The target is a nucleotidyltransferase domain-containing protein from Cereibacter sphaeroides.

Target sequence: QPGEDVTRMERILGERIARRKALLDRAADRVRQVARTKGVEVRFFGSYADGFLDAESDLDVLVMGNLDSQVREDIFSALERATADLDVVLDLIEAQRAPHLVEGSIP

Starting nanobody, numbered sequentially along its chain: EVQLVESGGGLVQTGDSLRLSCAASGSTFPPLLMAWFRQAPGKQRELVARVDEDLNTEYADFAKVRFTISRDTAKQTVYLQMSSLRPEDTAVYYCAVRILLLPYWGQGTQVTVSS

In silico complex, binder last:
């Protein structure tokens, strides 16, 4: 019946979203580990932080602190390497360049 | 088919109040999460507030003092009471709900605050 077909499609999409969340959780844990090693604070924003993920959501990362260009490049490269084996796109943004994103971000 | 009907936006003056509402229909399951987002021209969409099925709330820092989110479970409706409005609150406000695992978004309602 048409209503059951819609429910099946919603279930399939829901399973994809659940798998995406699990993947993003793993990536976020690795991001936090690199942040600890490098002595910087990171926060998350976007759909991962607000609870409205879809099946193709990226991991949006806010890197806190005042970073000169050499330190920023070192940190960004380390974050990308740490998640390179996961099928996740990191969107890395410096908090000092986008202070409006600090509101609503989560650790 | 899930439908979200937003209302309550408009043009107001600095210091005014507005109440936005968003009614969810078309599902036998209640929303697990209901939220308001806003997007100003040239900016990214940002969370304003959210409320879960247990009525726990979370607010963006800019909204904590001046805005209140609430929900009416019987009507499957979420509200955003906005007080002491400022020109920087000018944005399209979007309702969002999560039913089971799926997100649904409203069409948005314009709020414009003049000085």

All structures and outcomes here are computed predictions, not laboratory measurements.

## Variant 1

L33S/A35P/L102V/Y104G scored below the starting design, the first baseline, and the model could not place it confidently. In the baseline, L33 and A35 of CDR1 lay against target F52. In CDR3, L102 rested on E10 and L13 of a target helix, and Y104 hydrogen-bonded to the same E10. The mutations shortened both leucines, removed the tyrosine's hydroxyl and put proline into a strand. Any of these could have been costly.

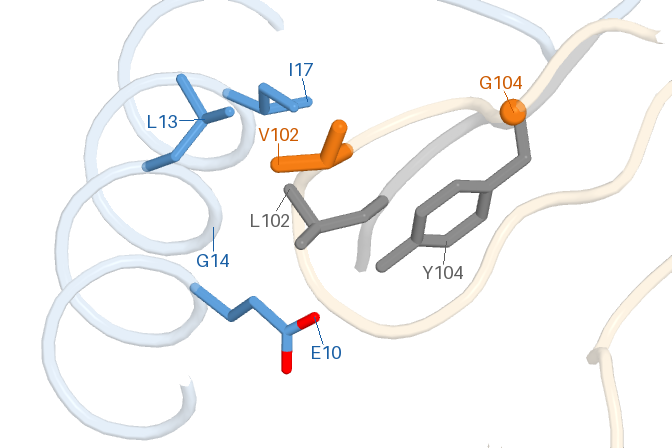
L102V and Y104G near target E10, L13, G14 and I17, laid onto the baseline pose, with old side chains gray, new ones orange and target residues blue. Throughout, dashed lines are the polar contacts of just the one model drawn; some don't hold up in repeat predictions, and the text doesn't count them.

## Variant 2

L33V/L55Q/N56E/P103N also scored below the baseline, with no dependable pose. Binder L55 and N56, in CDR2, had made no lasting contact, while P103 in CDR3 had only grazed target I17, F52 and L53. The shorter valine may have covered target F52 less well than L33, or losing proline may have loosened CDR3, but the effects could not be separated.

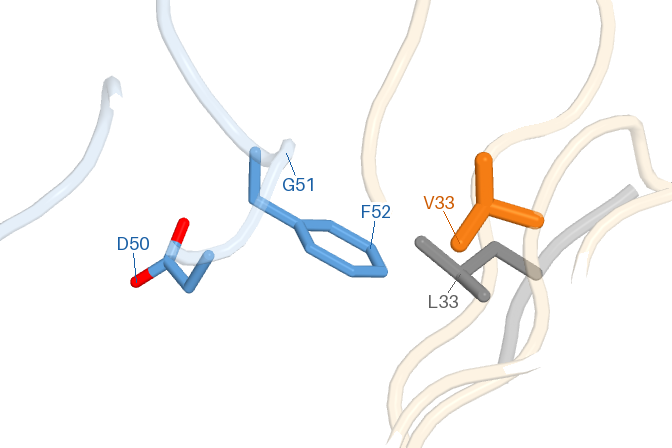
L33V beside target D50, G51 and F52.

## Variant 3

F29G/L33P/R98I/P103S scored below the baseline, and its placement was uncertain. Binder F29, in CDR1, had no steady partner, but L33 had touched target F52, and R98 and P103 in CDR3 had brushed that same ring. Proline at 33 removed a backbone NH as well as the leucine's reach, so both shape and contact may have suffered.

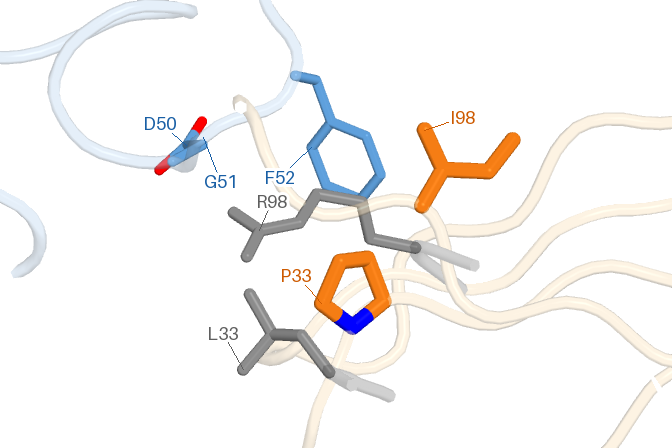
R98I and L33P beside target D50, G51 and F52.

## Variant 4

L102D alone scored below the baseline and left no reliable pose. The leucine had lain against target E10 and L13. Aspartate offered less nonpolar surface to L13 and would have brought a negative charge close to E10. Lost hydrophobic contact and charge repulsion were both plausible reasons.

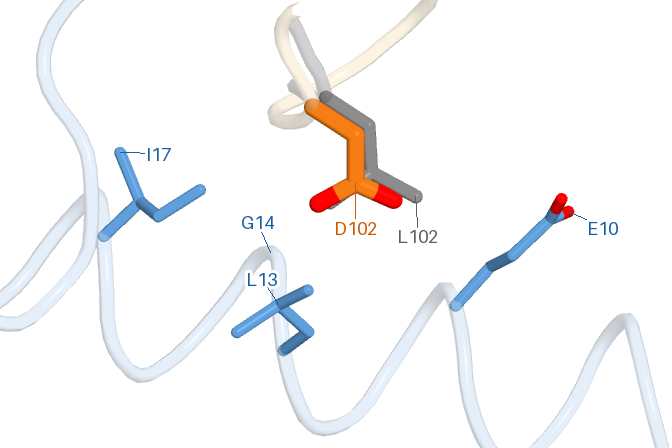
L102D near target E10, L13, G14 and I17, laid onto the baseline pose.

## Variant 5

With R98F, the design scored below the baseline and could not be docked with confidence. The arginine had only lightly touched target G51 and F52, yet an aromatic ring was no substitute. Arginine combines a flexible aliphatic stem with hydrogen-bond donors, which may have suited this target loop better than a rigid, nonpolar ring.

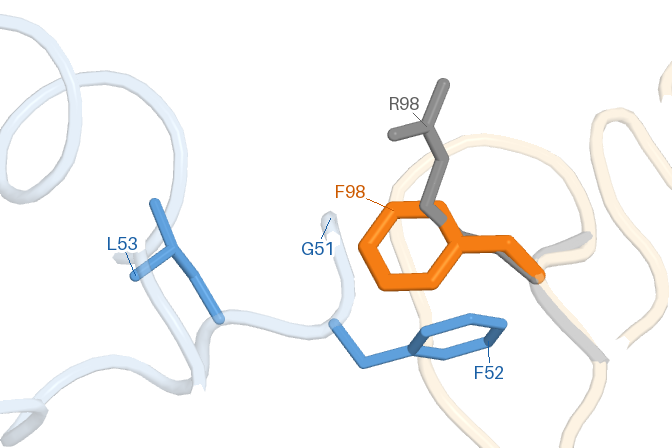
R98F near target G51, F52 and L53, laid onto the baseline pose.

## Variant 6

A35V/R98W/L101S/Y104V scored below the baseline, again without a trustworthy pose. Larger side chains replaced binder A35 and R98, possibly crowding target F52. In CDR3, serine replaced the L101 that had lain over target G14, and valine could not reproduce the hydrogen bond from Y104 to target E10. No single mutation could be blamed.

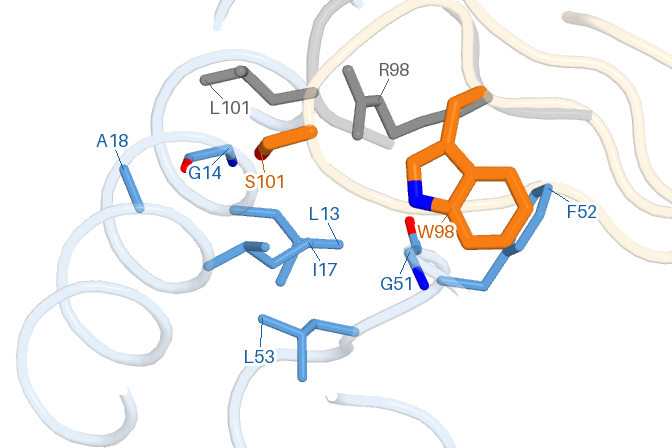
L101S and R98W near target L13, G14, I17, A18, G51, F52 and L53, laid onto the baseline pose.

## Variant 7

T28S scored level with the baseline and was not kept. Neither threonine nor serine at this CDR1 position made steady contact with the target. Elsewhere, binder R50 gained a hydrogen bond to the backbone of target A49, and binder P103 settled against target I17, without any clear benefit.

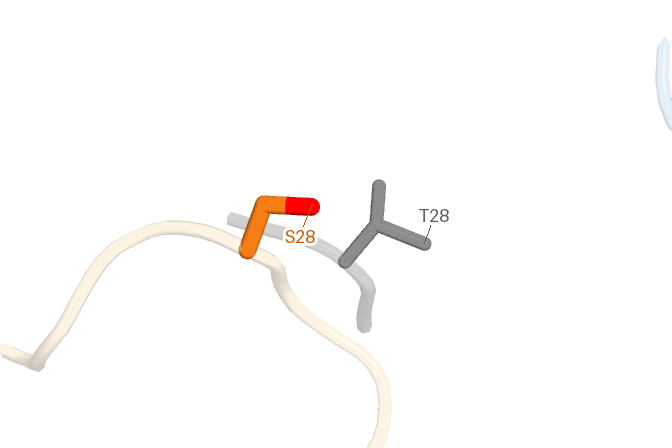
T28S, with no target residue close enough to be drawn.

## Variant 8

F29L/L32V/A96V/L102I scored above the baseline and took its place. CDR1 positions 29 and 32 had no steady target contact before or after. At CDR3 position 96, valine kept alanine's contact with target F52 while offering more nonpolar surface. I102 lay against target E10 and G14, where leucine had met E10 and L13. Glycine leaves a helix surface open to close approach, which the branched isoleucine may have used.

The gain came despite lost contacts between framework F37 and target D50, and between framework D61 and target E103. A closer hydrophobic fit was a reasonable explanation, though no mutation was isolated.

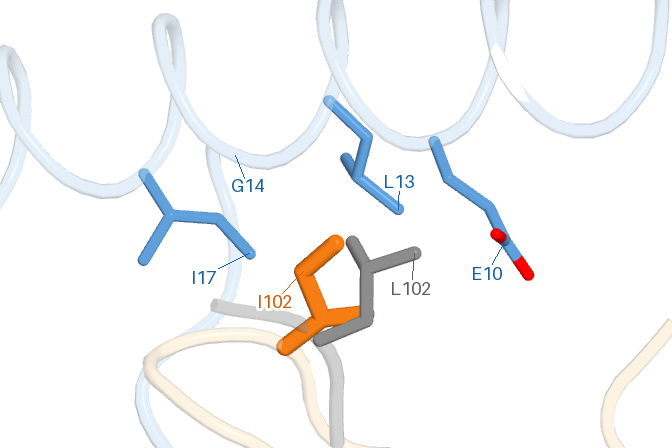
L102I beside target E10, L13, G14 and I17.

## Variant 9

L33R/L55G/V96A/I102L scored below the new baseline. Binder L33 had touched target G51 and F52; arginine kept the F52 contact and hydrogen-bonded to the backbone of target D50. Meanwhile binder R50, in CDR2, lost both its hydrogen bond and its packing with D50, so the new arginine may merely have displaced an existing partner.

Binder position 55 remained without steady contact. A96 still touched target F52, L102 returned to target E10 and L13, and the two framework contacts lost in variant 8 came back. The result fitted a preference for V96 and I102, but L33R or L55G could also have caused it.

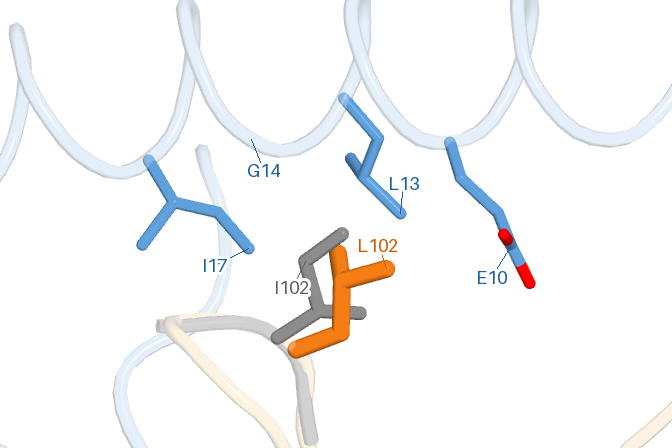
I102L beside target E10, L13, G14 and I17.

## Variant 10

R98L/L101Y/I102Q/P103L scored far below the baseline, with no convincing pose. In this baseline, binder R98 lay on target F52 and hydrogen-bonded to the backbone of G51, a bond that a leucine side chain could not make. Bulky tyrosine replaced L101 against target A18, polar glutamine replaced I102 against target E10 and G14, and the constraint of P103 was removed. Together these probably disrupted the fit of CDR3 to both helix and loop.

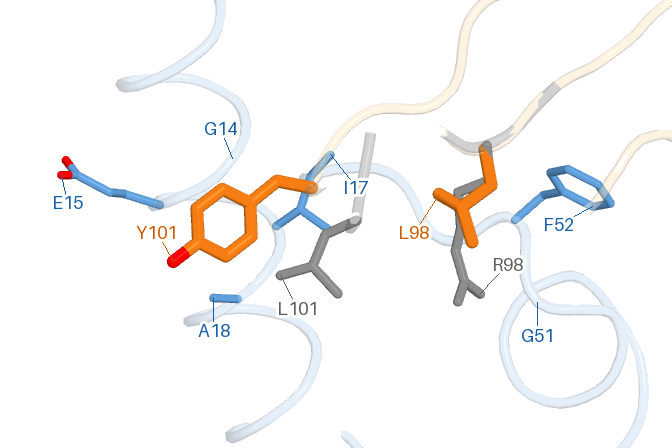
L101Y and R98L near target G14, E15, I17, A18, G51 and F52, laid onto the baseline pose.

## Variant 11

E53D/D54E scored about the same as the baseline, which stayed in place. The exchange preserved the charge of CDR2, and neither position held a steady target contact in either form. Binder F37 regained target D50 and binder D61 regained target E103, suggesting that these contacts alone mattered little.

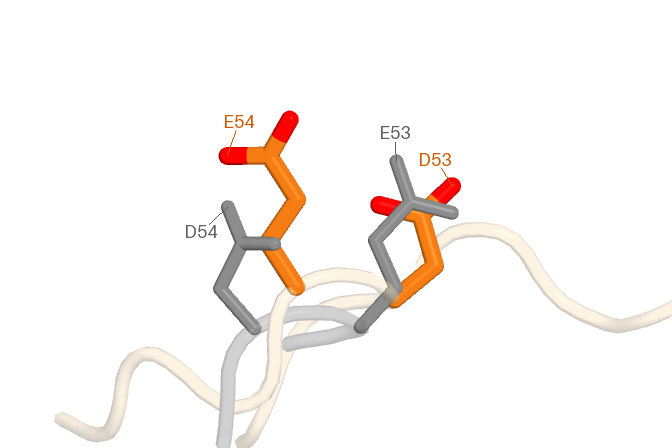
E53D and D54E, with no target residue close enough to be drawn.

## Variant 12

R50H/E58P/R98Y/L101M scored far below the baseline and had no settled placement. Binder R50 and R98 had hydrogen-bonded to the backbone of target D50 and G51, respectively. Histidine and tyrosine can donate hydrogen bonds, but their rings probably could not match arginine's reach and geometry. Proline in place of CDR2 E58, which had just grazed target G104, and methionine in place of L101 on target A18 may have added to the loss.

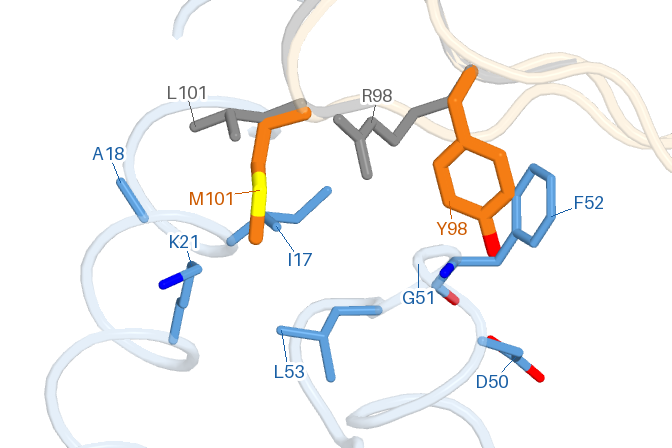
L101M and R98Y near target I17, A18, K21, D50, G51, F52 and L53, laid onto the baseline pose.

## Variant 13

E58D scored above the baseline and was carried forward. The shorter aspartate kept the negative charge but gave up glutamate's glancing contact with target G104. Framework F37 and L47 gained contacts with target D50, and framework D61 with target E103. Shortening the side chain may have let this face of the nanobody sit closer. The contacts explained little with certainty, however, since those of F37 and D61 had also appeared in variants 9 and 11.

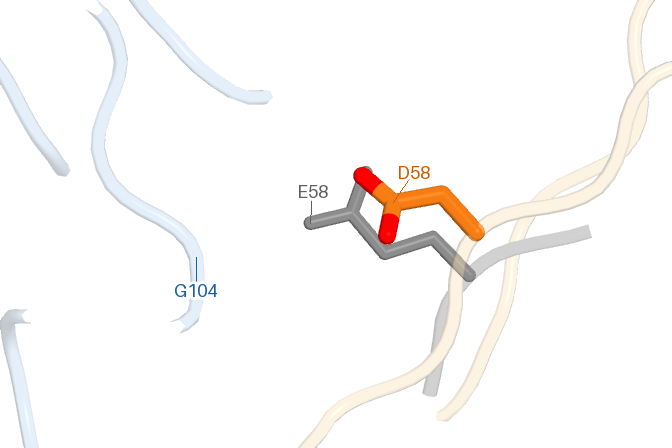
E58D near target G104.

## Variant 14

T28S/L100G scored above the baseline and became the next one. Neither CDR1 position 28 nor CDR3 position 100 made steady target contact before or after, so contacts did not explain the gain. T28S had been neutral on the starting design, which pointed tentatively to L100G, although that mutation was not tested alone. Glycine allows backbone angles that leucine disfavors and may have helped the neighboring L101 and I102 fit the target helix.

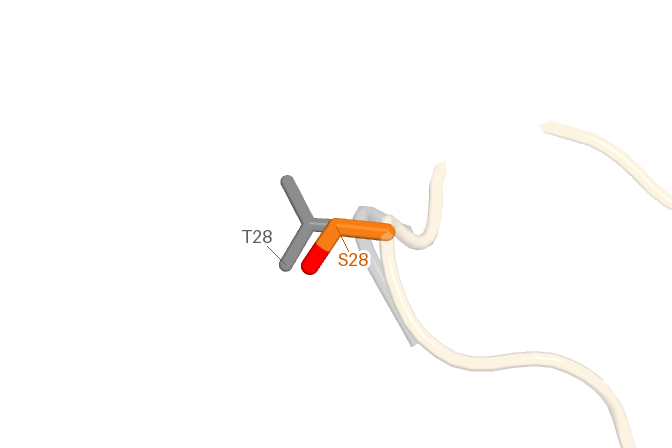
T28S, with no target residue close enough to be drawn.

## Variant 15

L33H/R50K/I102S/Y104A scored far below the baseline, and no pose could be trusted. Binder R50 had been hydrogen-bonding to the backbone of both target A49 and D50; lysine kept the charge but lacked the broad guanidinium group suited to such bridging. Histidine made position 33 more polar beside target G51 and F52. Serine removed most of the bulk that I102 had laid on target E10, L13 and G14, and alanine removed the group by which Y104 bonded to E10. The losses probably compounded.

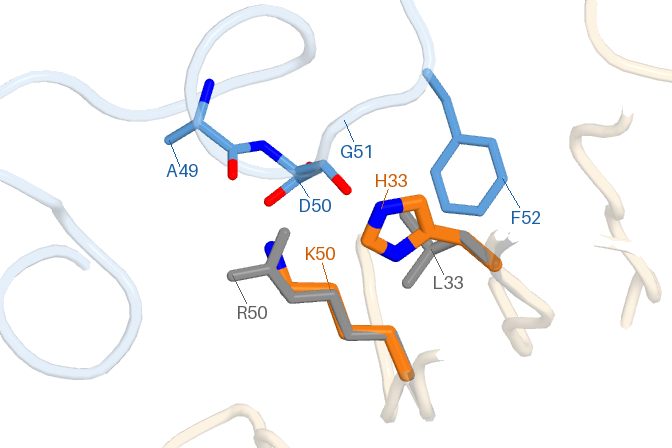
R50K and L33H near target A49, D50, G51 and F52, laid onto the baseline pose.

## Variant 16

R50W/R98S/I102W/P103V scored far below the baseline, likewise without a credible pose. Tryptophan was unlikely to reproduce the bonds from binder R50 to target A49 and D50, and serine was probably too short to reach target G51 as R98 had. The other tryptophan may have been too large for the place of I102 on the target helix, while valine replaced a proline that by now rested on target F52. Their separate contributions remained unknown.

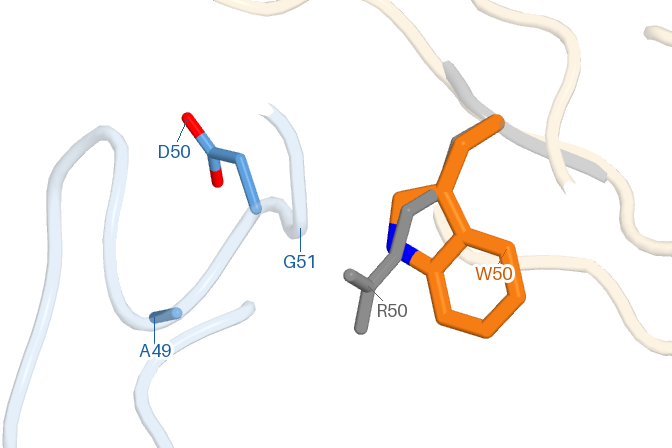
R50W near target A49, D50 and G51, laid onto the baseline pose.

## The resulting design

The best design was variant 14, carrying T28S/F29L/L32V/E58D/A96V/L100G/L102I. It scored far above the start, with a moderately confident predicted interface.

Final sequence: EVQLVESGGGLVQTGDSLRLSCAASGSSLPPVLMAWFRQAPGKQRELVARVDEDLNTDYADFAKVRFTISRDTAKQTVYLQMSSLRPEDTAVYYCVVRIGLIPYWGQGTQVTVSS

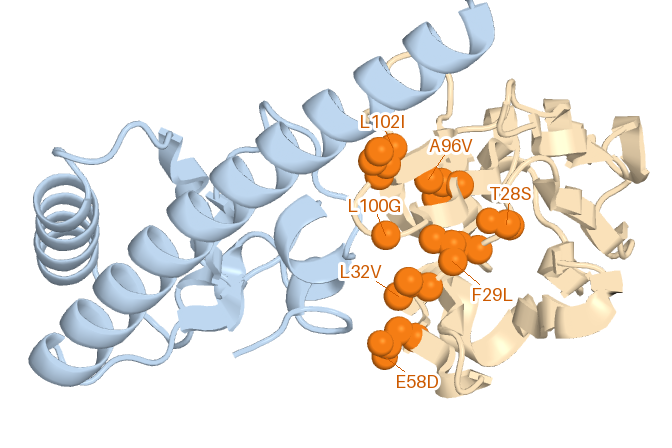
The whole final complex, with the target pale blue, the binder pale orange and the side chains that differ from the start as orange spheres.

## What the target wants

The predictions favored a largely nonpolar enclosure for target F52, formed by binder L33, A35, F37, V96, P103 and the stem of R98. Beside it, they favored arginine at binder positions 50 and 98, hydrogen-bonding to the backbone of target A49, D50 and G51. Framework F37 and L47 also rested on target D50, and framework K64 formed a salt bridge with target E103, perhaps offsetting the like charge of nearby binder D61.

Along the target helix, the favored side chains were medium-sized and aliphatic: binder L101 on I17 and A18, and I102 on E10, L13 and G14, with Y104 donating a hydrogen bond to E10. Outside the steady contacts, the predictions favored aspartate at binder position 58 and possibly glycine at 100.

The clearest things to avoid were a negative charge at binder position 102 and phenylalanine at 98, each unfavorable on its own. Every variant replacing binder L33, R50, L101, P103 or Y104 also scored below its baseline, though always with other mutations present. The predicted gains came from conservative substitutions and changes outside the contacts, with both arginines left in place.